Interviewer: The target is ribonuclease H from Alphaproteobacteria: MEEYVIYTDGACLGNPGPGGWAAVIIQRGTNEKIISGREADSTNNKMELLAVIKALESFEQKGKRVTVYTDSTYVYKGITAWIESWMKNKWRNSSGGAVKNKEMWVRLHGIAAAHTVRWLWVKAHNGDHYNEIVDRVARKEAASFTNCEPE

The starting design is a 64-residue minibinder: DEDAEEERRYEEQFDALIEAAEELVKELKDDDDGDEYYVVIEYDYNKKKFKLSLRRRRKKKKRR

This is the structural model for those sequences.
């Protein structure tokens, strides 16, 4: 059974534009913590990826049993299917060009491999408490750029 | 080839399942005045198929 449950979300005001990400990391039956961050010029897909990367990197030790909920079909399809194909094709797409966000995908693959991760997809805004928290925090992080820039 | 076909099948199955799950939840929500429902989807690597779980959430929580 998993030791940790993680909810993640990313948000972007414009695409590209100011981005924010958040994750809630729940240790089974005991503790929870939230982490978040922002990026001035990003995309929604980048923020969704970064949220998961940061959550998994937050563990100080490897070998954790983790269940990750994401509402991103981009993240889900990437980590469960596309990444195997990309590695077999030396990270080239069908046109011979570079796979978008390759560095982030390599980073995610590496940190996920250090743990035992179960990937679950859920619809966005499904009313779950933790999904609401990460959505709100990610949007707040993205919006903070307008609050942090004095006229 | 076979790897490309497998990936295409994965994509088609996932997208179709998401759409079907949304219709199911809408149908349950519209006909039920009590609870809310949502779907969890997981890929089964061994069977190369998606698993769908329907979950129920209380609609009558005290909220503003």
């Amino acid at each position: 059974m998993e030791e940790y449950v993680i909810y993640t979300d990313g948000a972007c005001l414009g695409n590209p534009g100011p981005g924010g990400w958040a994750a809630v990391i729940i240790q089974r039956g005991t503790n929870e913590k939230i982490i978040s961050g922002r990026e001035a010029d990003s995309t929604n897909n980048k923020m969704e990826l970064l949220a998961v990367i940061k959550a998994l990197e937050s563990f100080e030790q490897k070998g954790k049993r983790v269940t990750v909920y994401t509402d991103s079909t981009y993240v889900y399809k990437g980590i469960t299917a596309w990444i195997e194909s990309w590695m077999k094709n030396k990270w080239r797409n069908s046109s011979g060009g570079a796979v978008k966000n390759k560095e982030m995908w390599v980073r995610l693959h590496g940190i996920a491999a250090a743990h035992t991760v179960r990937w679950l997809w859920v619809k966005a805004h499904n009313g779950d408490h933790y999904n609401e928290i990460v959505d709100r925090v990610a949007r707040k992080e993205a919006a903070s750029f307008t609050n942090c820039e004095p006229e | 080839d076979e790897d490309a076909e497998e990936e295409r099948r994965y994509e088609e199955q996932f997208d179709a399942l998401i759409e079907a799950a949304e219709e199911l939840v809408k149908e349950l929500k519209d006909d039920d005045d009590g609870d809310e429902y949502y779907v969890v989807i997981e890929y089964d690597y061994n069977k190369k198929k998606f698993k769908l779980s329907l979950r129920r959430r209380r609609k009558k929580k005290k909220r503003r």

How does it sit?

Designer: Its first helix lies against the target's Tyr76, Lys77 and Trp82, while its first strand runs alongside target residues Arg118 to Val122. Every structure and binding effect here is a computed prediction, not a measurement.

Interviewer: How does the I41Y variant fare against the running best, our starting design?

Designer: Far worse, in the prediction. Binder Ile41, on the first strand, packs against target Trp121 and shares a backbone hydrogen bond with it. Tyrosine leaves no reliable pose, perhaps because its ring is too bulky there.

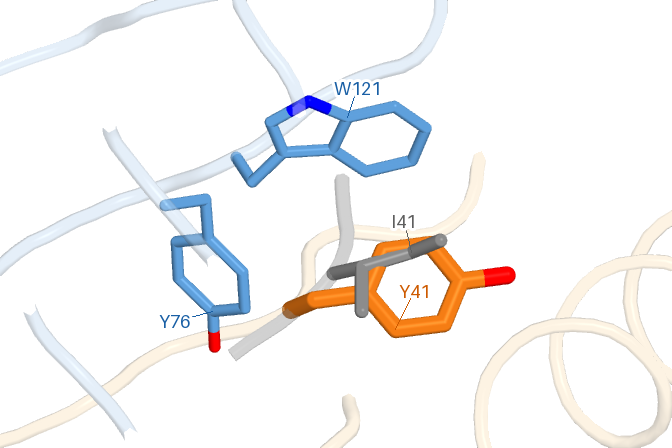
I41Y beside target Tyr76 and Trp121, with the old side chain gray, the new one orange and target residues blue. Here and below, any dashes link polar atoms that lie close in one sampled model; the text goes by what most predictions agree on, which may be fewer bonds.

Interviewer: Would K51I leave binding unaffected?

Designer: Yes, predicted binding is essentially unchanged. Neither lysine nor isoleucine at this second-strand position keeps hold of the target.

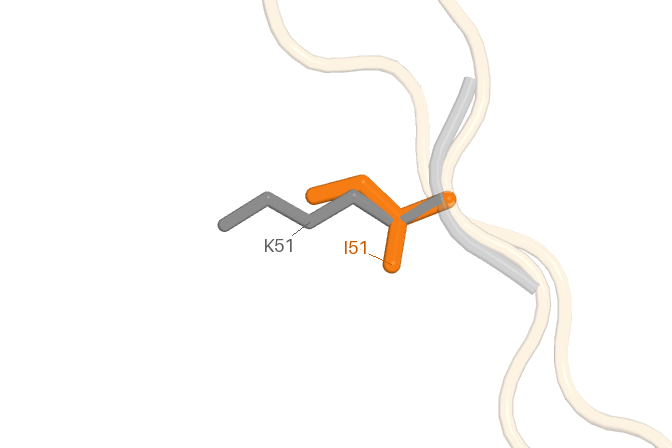
K51I, with no target residue close enough to draw.

Interviewer: Would swapping the running best for E23R improve our hit?

Designer: No, it's predicted to be a lateral change. The charge reverses, but this helix position has no steady target partner either way.

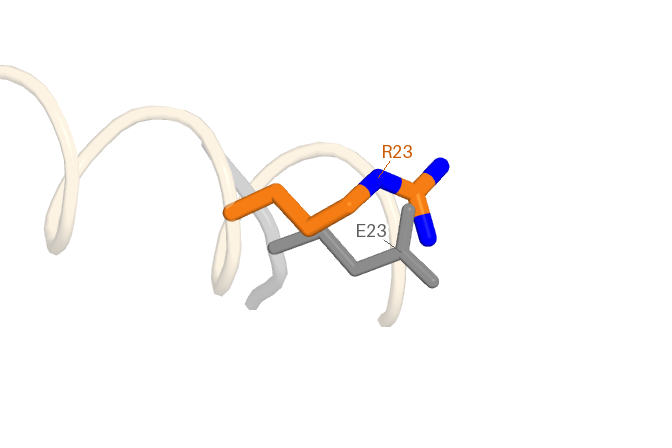
E23R, with no target residue in drawing range.

Interviewer: True or false: D31A, V39F and I41L together boost affinity.

Designer: False; predicted affinity goes down. Binder loop position 31 stays free of the target. Phe39 packs against target Trp121, which valine only grazed, and Leu41 keeps isoleucine's contacts. Binder Phe50 also gains packing on target Tyr76. These contacts don't explain the drop.

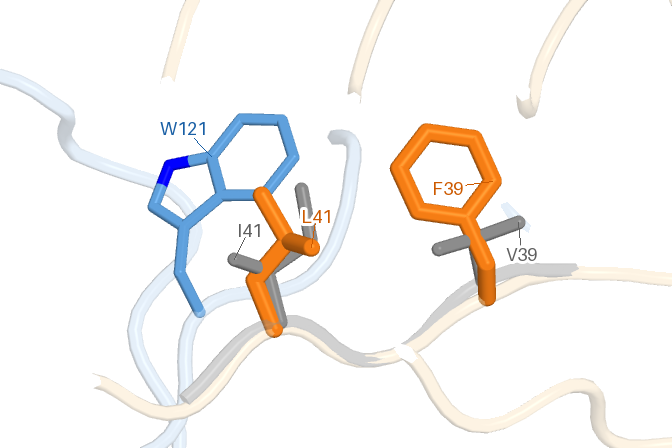
I41L and V39F beside target Trp121.

Interviewer: How does D1N compare with the running best?

Designer: It's predicted to fare about equally. It removes a negative charge at the binder's tip, where neither residue engages the target.

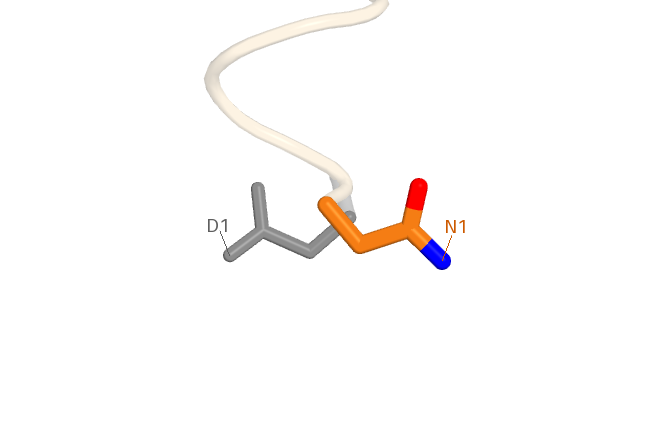
D1N, with no target residue near enough to show.

Interviewer: Is it true that Y10H, D15K and E42M together leave binding unaffected?

Designer: No, predicted binding drops sharply, and no dependable pose remains. On the binder's helix, Tyr10 packed against target Lys77 and Ala81 and hydrogen-bonded to Thr80, while Asp15 formed a salt bridge with Lys77. Binder Glu42 paired with target Arg118. Lysine could repel Lys77 and methionine can't form a salt bridge, but no single edit can be blamed.

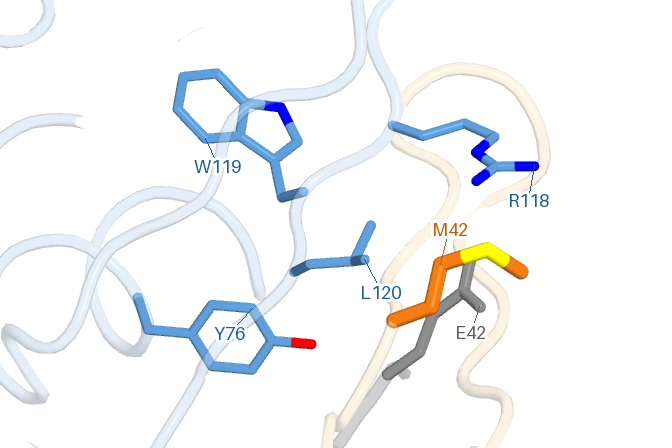
E42M amid target Tyr76, Arg118, Trp119 and Leu120.

Interviewer: Would switching to E7L improve our hit?

Designer: Yes, a predicted improvement, and it becomes the running best. On the binder's helix, Glu7 both hydrogen-bonded to target Trp82 and packed against it. Leucine keeps only the packing, which suggests that a nonpolar side chain suits this indole ring better than a charged one.

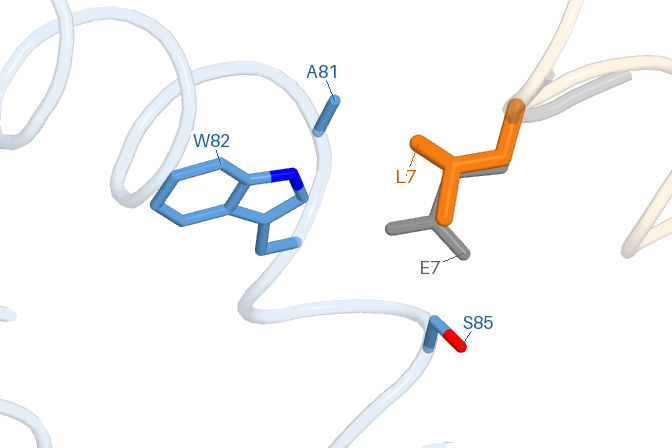
E7L near target Ala81, Trp82 and Ser85.

Interviewer: True or false: adding F14M, V39R and K60R raises affinity.

Designer: False; predicted affinity falls steeply, with no trustworthy pose. Binder Phe14 nestled among target Thr73, Tyr76, Lys77 and Trp121, a site that flexible methionine may fill poorly. Arg39 also brings charge where valine skimmed target Lys123, while loop residue Lys60 had no steady contact. Their effects can't be separated.

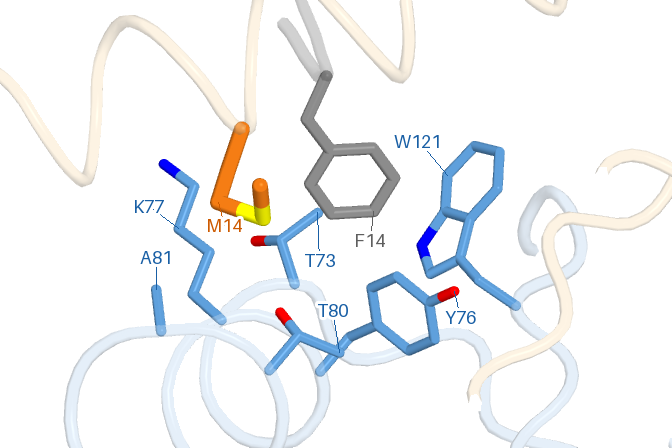
F14M among target Thr73, Tyr76, Lys77, Thr80, Ala81 and Trp121.

Interviewer: How does the variant with D15E, Y45P and K49G fare?

Designer: About equally, by prediction. Binder Glu15 preserves the salt bridge to target Lys77. In the binder's loop, proline gives up Tyr45's packing on target Thr80, while binder Tyr43 gains packing on target Tyr76, possibly an even trade. Position 49 makes no lasting contact either way.

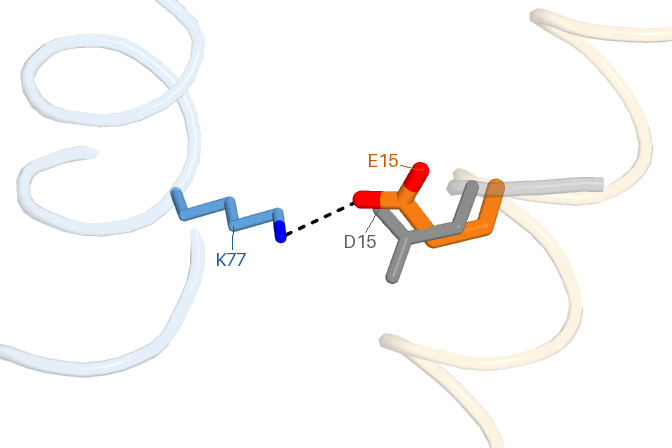
D15E beside target Lys77.

Interviewer: Would D35Y, V39F and Y45P together leave binding unaffected?

Designer: No, predicted binding rises, so they join E7L in the running best. On the binder's first strand, Phe39 packs against target Trp121, and position 35 stays out of contact. Pro45 again loses target Thr80 as binder Tyr43 gains Tyr76. The extra aromatic packing may help, but V39F also appeared in a losing combination, so credit stays with the group.

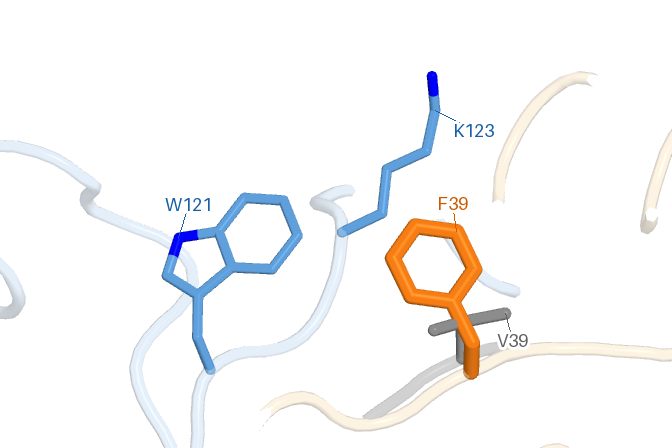
V39F beside target Trp121 and Lys123.

Interviewer: Would moving to D3L improve our hit?

Designer: No, it's a large predicted setback. Asp3, early in the binder's helix, formed a salt bridge with target Lys88, whereas leucine finds no partner. The pose shifts, and binder Glu11 loses its bridge to target Lys77 and binder Tyr43 its packing on Tyr76. The aspartate probably anchors this end of the helix.

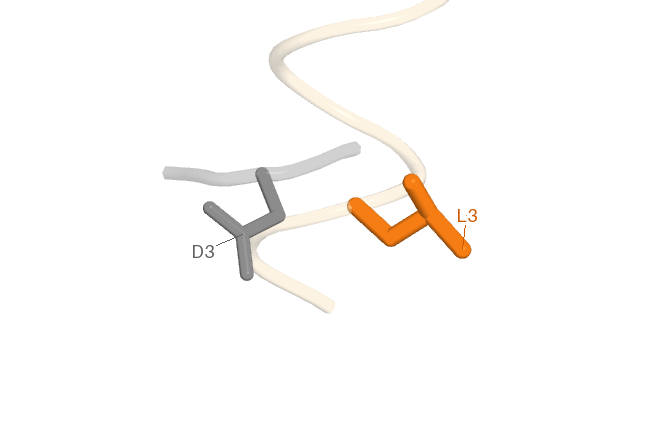
D3L, with the old binder laid onto the new pose and no target residue close enough to draw.

Interviewer: True or false: I41L alone boosts affinity.

Designer: False; predicted affinity stays level. Leucine matches isoleucine in size and keeps both the packing and the backbone hydrogen bond with target Trp121. This position seems to accept a medium aliphatic side chain with either branching.

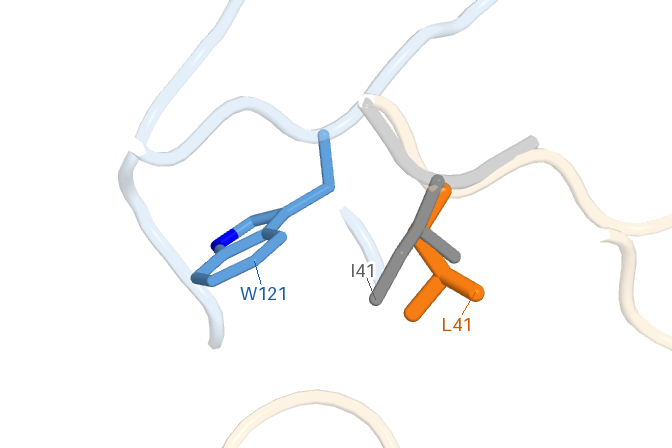
I41L beside target Trp121.

Interviewer: How do F14Y, E22Q and R57Y together compare with the running best?

Designer: They're predicted to fare far worse, and the binder adopts a different pose. Before, binder Phe14 filled its site by target Trp121, Glu22 formed a salt bridge with target Lys123, and Arg57 hydrogen-bonded to the target backbone at Asn126 and Gly127. Now Tyr14 hydrogen-bonds to target Asn15 and Asn45, Gln22 to the Asn15 backbone, and Tyr57 rests on target Leu13 and Thr146. The added hydroxyl or either lost charge could be responsible.

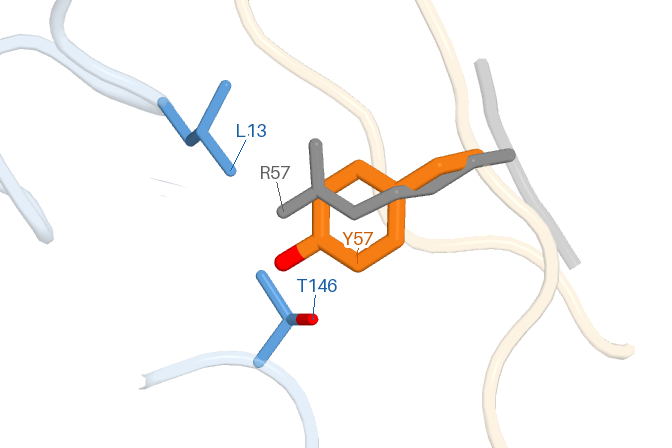
R57Y near target Leu13 and Thr146, with the old binder laid onto the new pose.

Interviewer: Is it true that E42A leaves binding unaffected?

Designer: No, predicted binding falls heavily, and no pose is convincing. On the binder's first strand, Glu42 packed against target Arg118 and Leu120 and formed a salt bridge with the arginine. Alanine has neither the reach nor the charge. The earlier loss involving the long but neutral methionine is consistent with charge mattering, though other edits came with it.

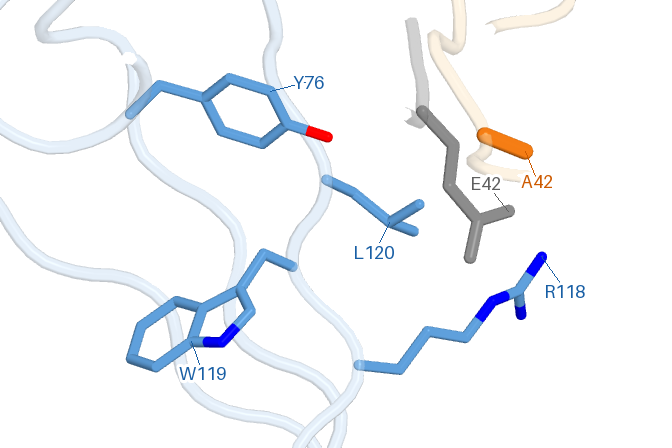
E42A near target Tyr76, Arg118, Trp119 and Leu120, with the variant laid onto the earlier design's pose.

Interviewer: Would the variant with I18V, D30E and Y35N be an upgrade?

Designer: No, the prediction is a sideways move. On the binder's helix, the smaller Val18 still reaches target Trp121. Positions 30 and 35 have no steady target contact before or after. Binder Lys51 comes near the like-charged target Arg118, without an evident net cost.

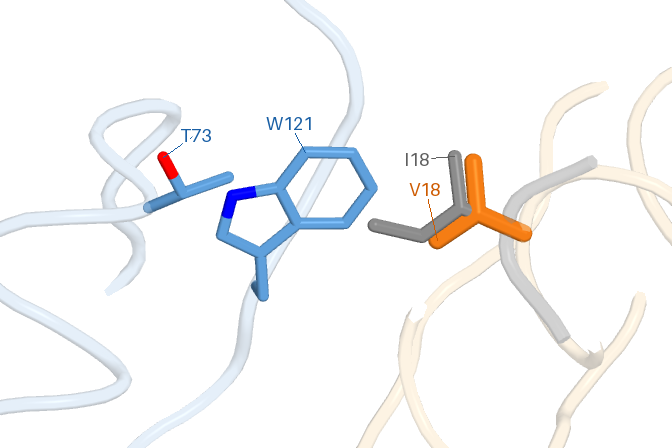
I18V near target Thr73 and Trp121.

Interviewer: True or false: Y10H, Y38W and I41L together increase affinity.

Designer: False; predicted affinity goes down. Binder His10 keeps the hydrogen bond to target Thr80 and packs against Thr80 and Ala81, but loses Lys77. Binder Trp38, like the tyrosine before it, only brushes the target, and Leu41 holds its contacts. Salt bridges from binder Asp3 to Lys88 and Glu11 to Lys77 disappear. Since I41L alone is neutral, I suspect the other edits, perhaps the smaller ring at position 10 loosening the helix.

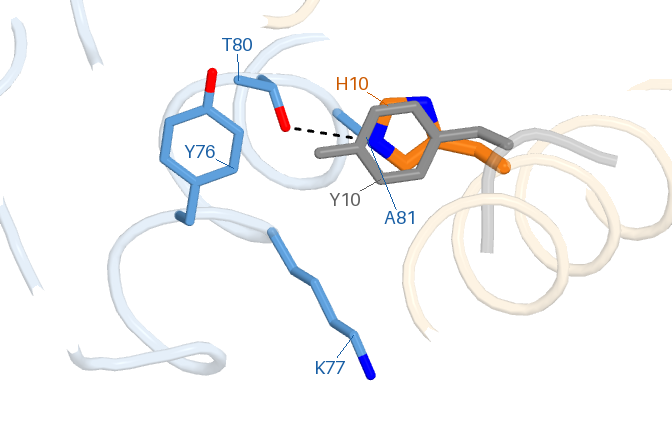
Y10H among target Tyr76, Lys77, Thr80 and Ala81.

Interviewer: Which design is best overall?

Designer: The one carrying E7L, D35Y, V39F and Y45P, which has a confidently modelled interface and is predicted to bind better than the start: DEDAEELRRYEEQFDALIEAAEELVKELKDDDDGYEYYFVIEYDPNKKKFKLSLRRRRKKKKRR

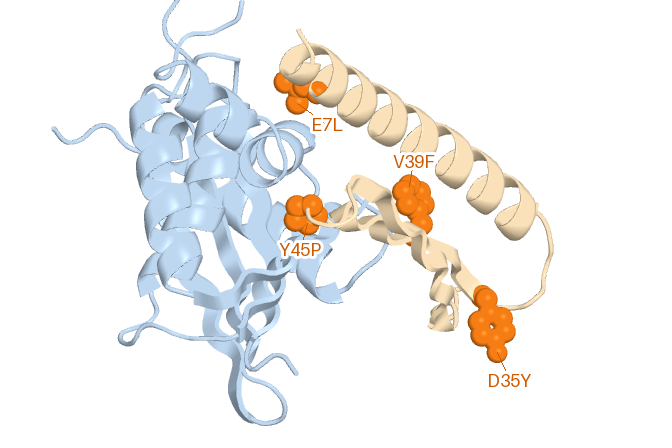
The whole final complex, with the target pale blue, the binder pale orange and side chains that differ from the start as orange spheres.

Interviewer: What does this target want from a binder?

Designer: The predictions favor nonpolar packing around its tryptophans. Binder Leu7 covers target Trp82, while binder Phe14, Ile18, Phe39 and Ile41 gather around Trp121. Position 41 suits isoleucine or leucine, and its backbone pairs with the target's strand. Binder Tyr10 and Tyr43 add aromatic packing and hydrogen bonds along the target's helix.

They also favor acids facing the target's basic residues. Binder Asp3 with Lys88 and Glu42 with Arg118 have the clearest support, joined by Glu11 and Asp15 with Lys77, and Glu22 with Lys123. On the second strand, binder Arg55 and Arg57 hydrogen-bond to target Tyr69 and the loop backbone, respectively.

Avoid stripping the acids at positions 3 and 42 or putting tyrosine at 41. Be wary of replacing Tyr10 or Phe14, though that evidence comes only from combined edits. Single changes away from the interface, at positions 1, 23 and 51, make little predicted difference.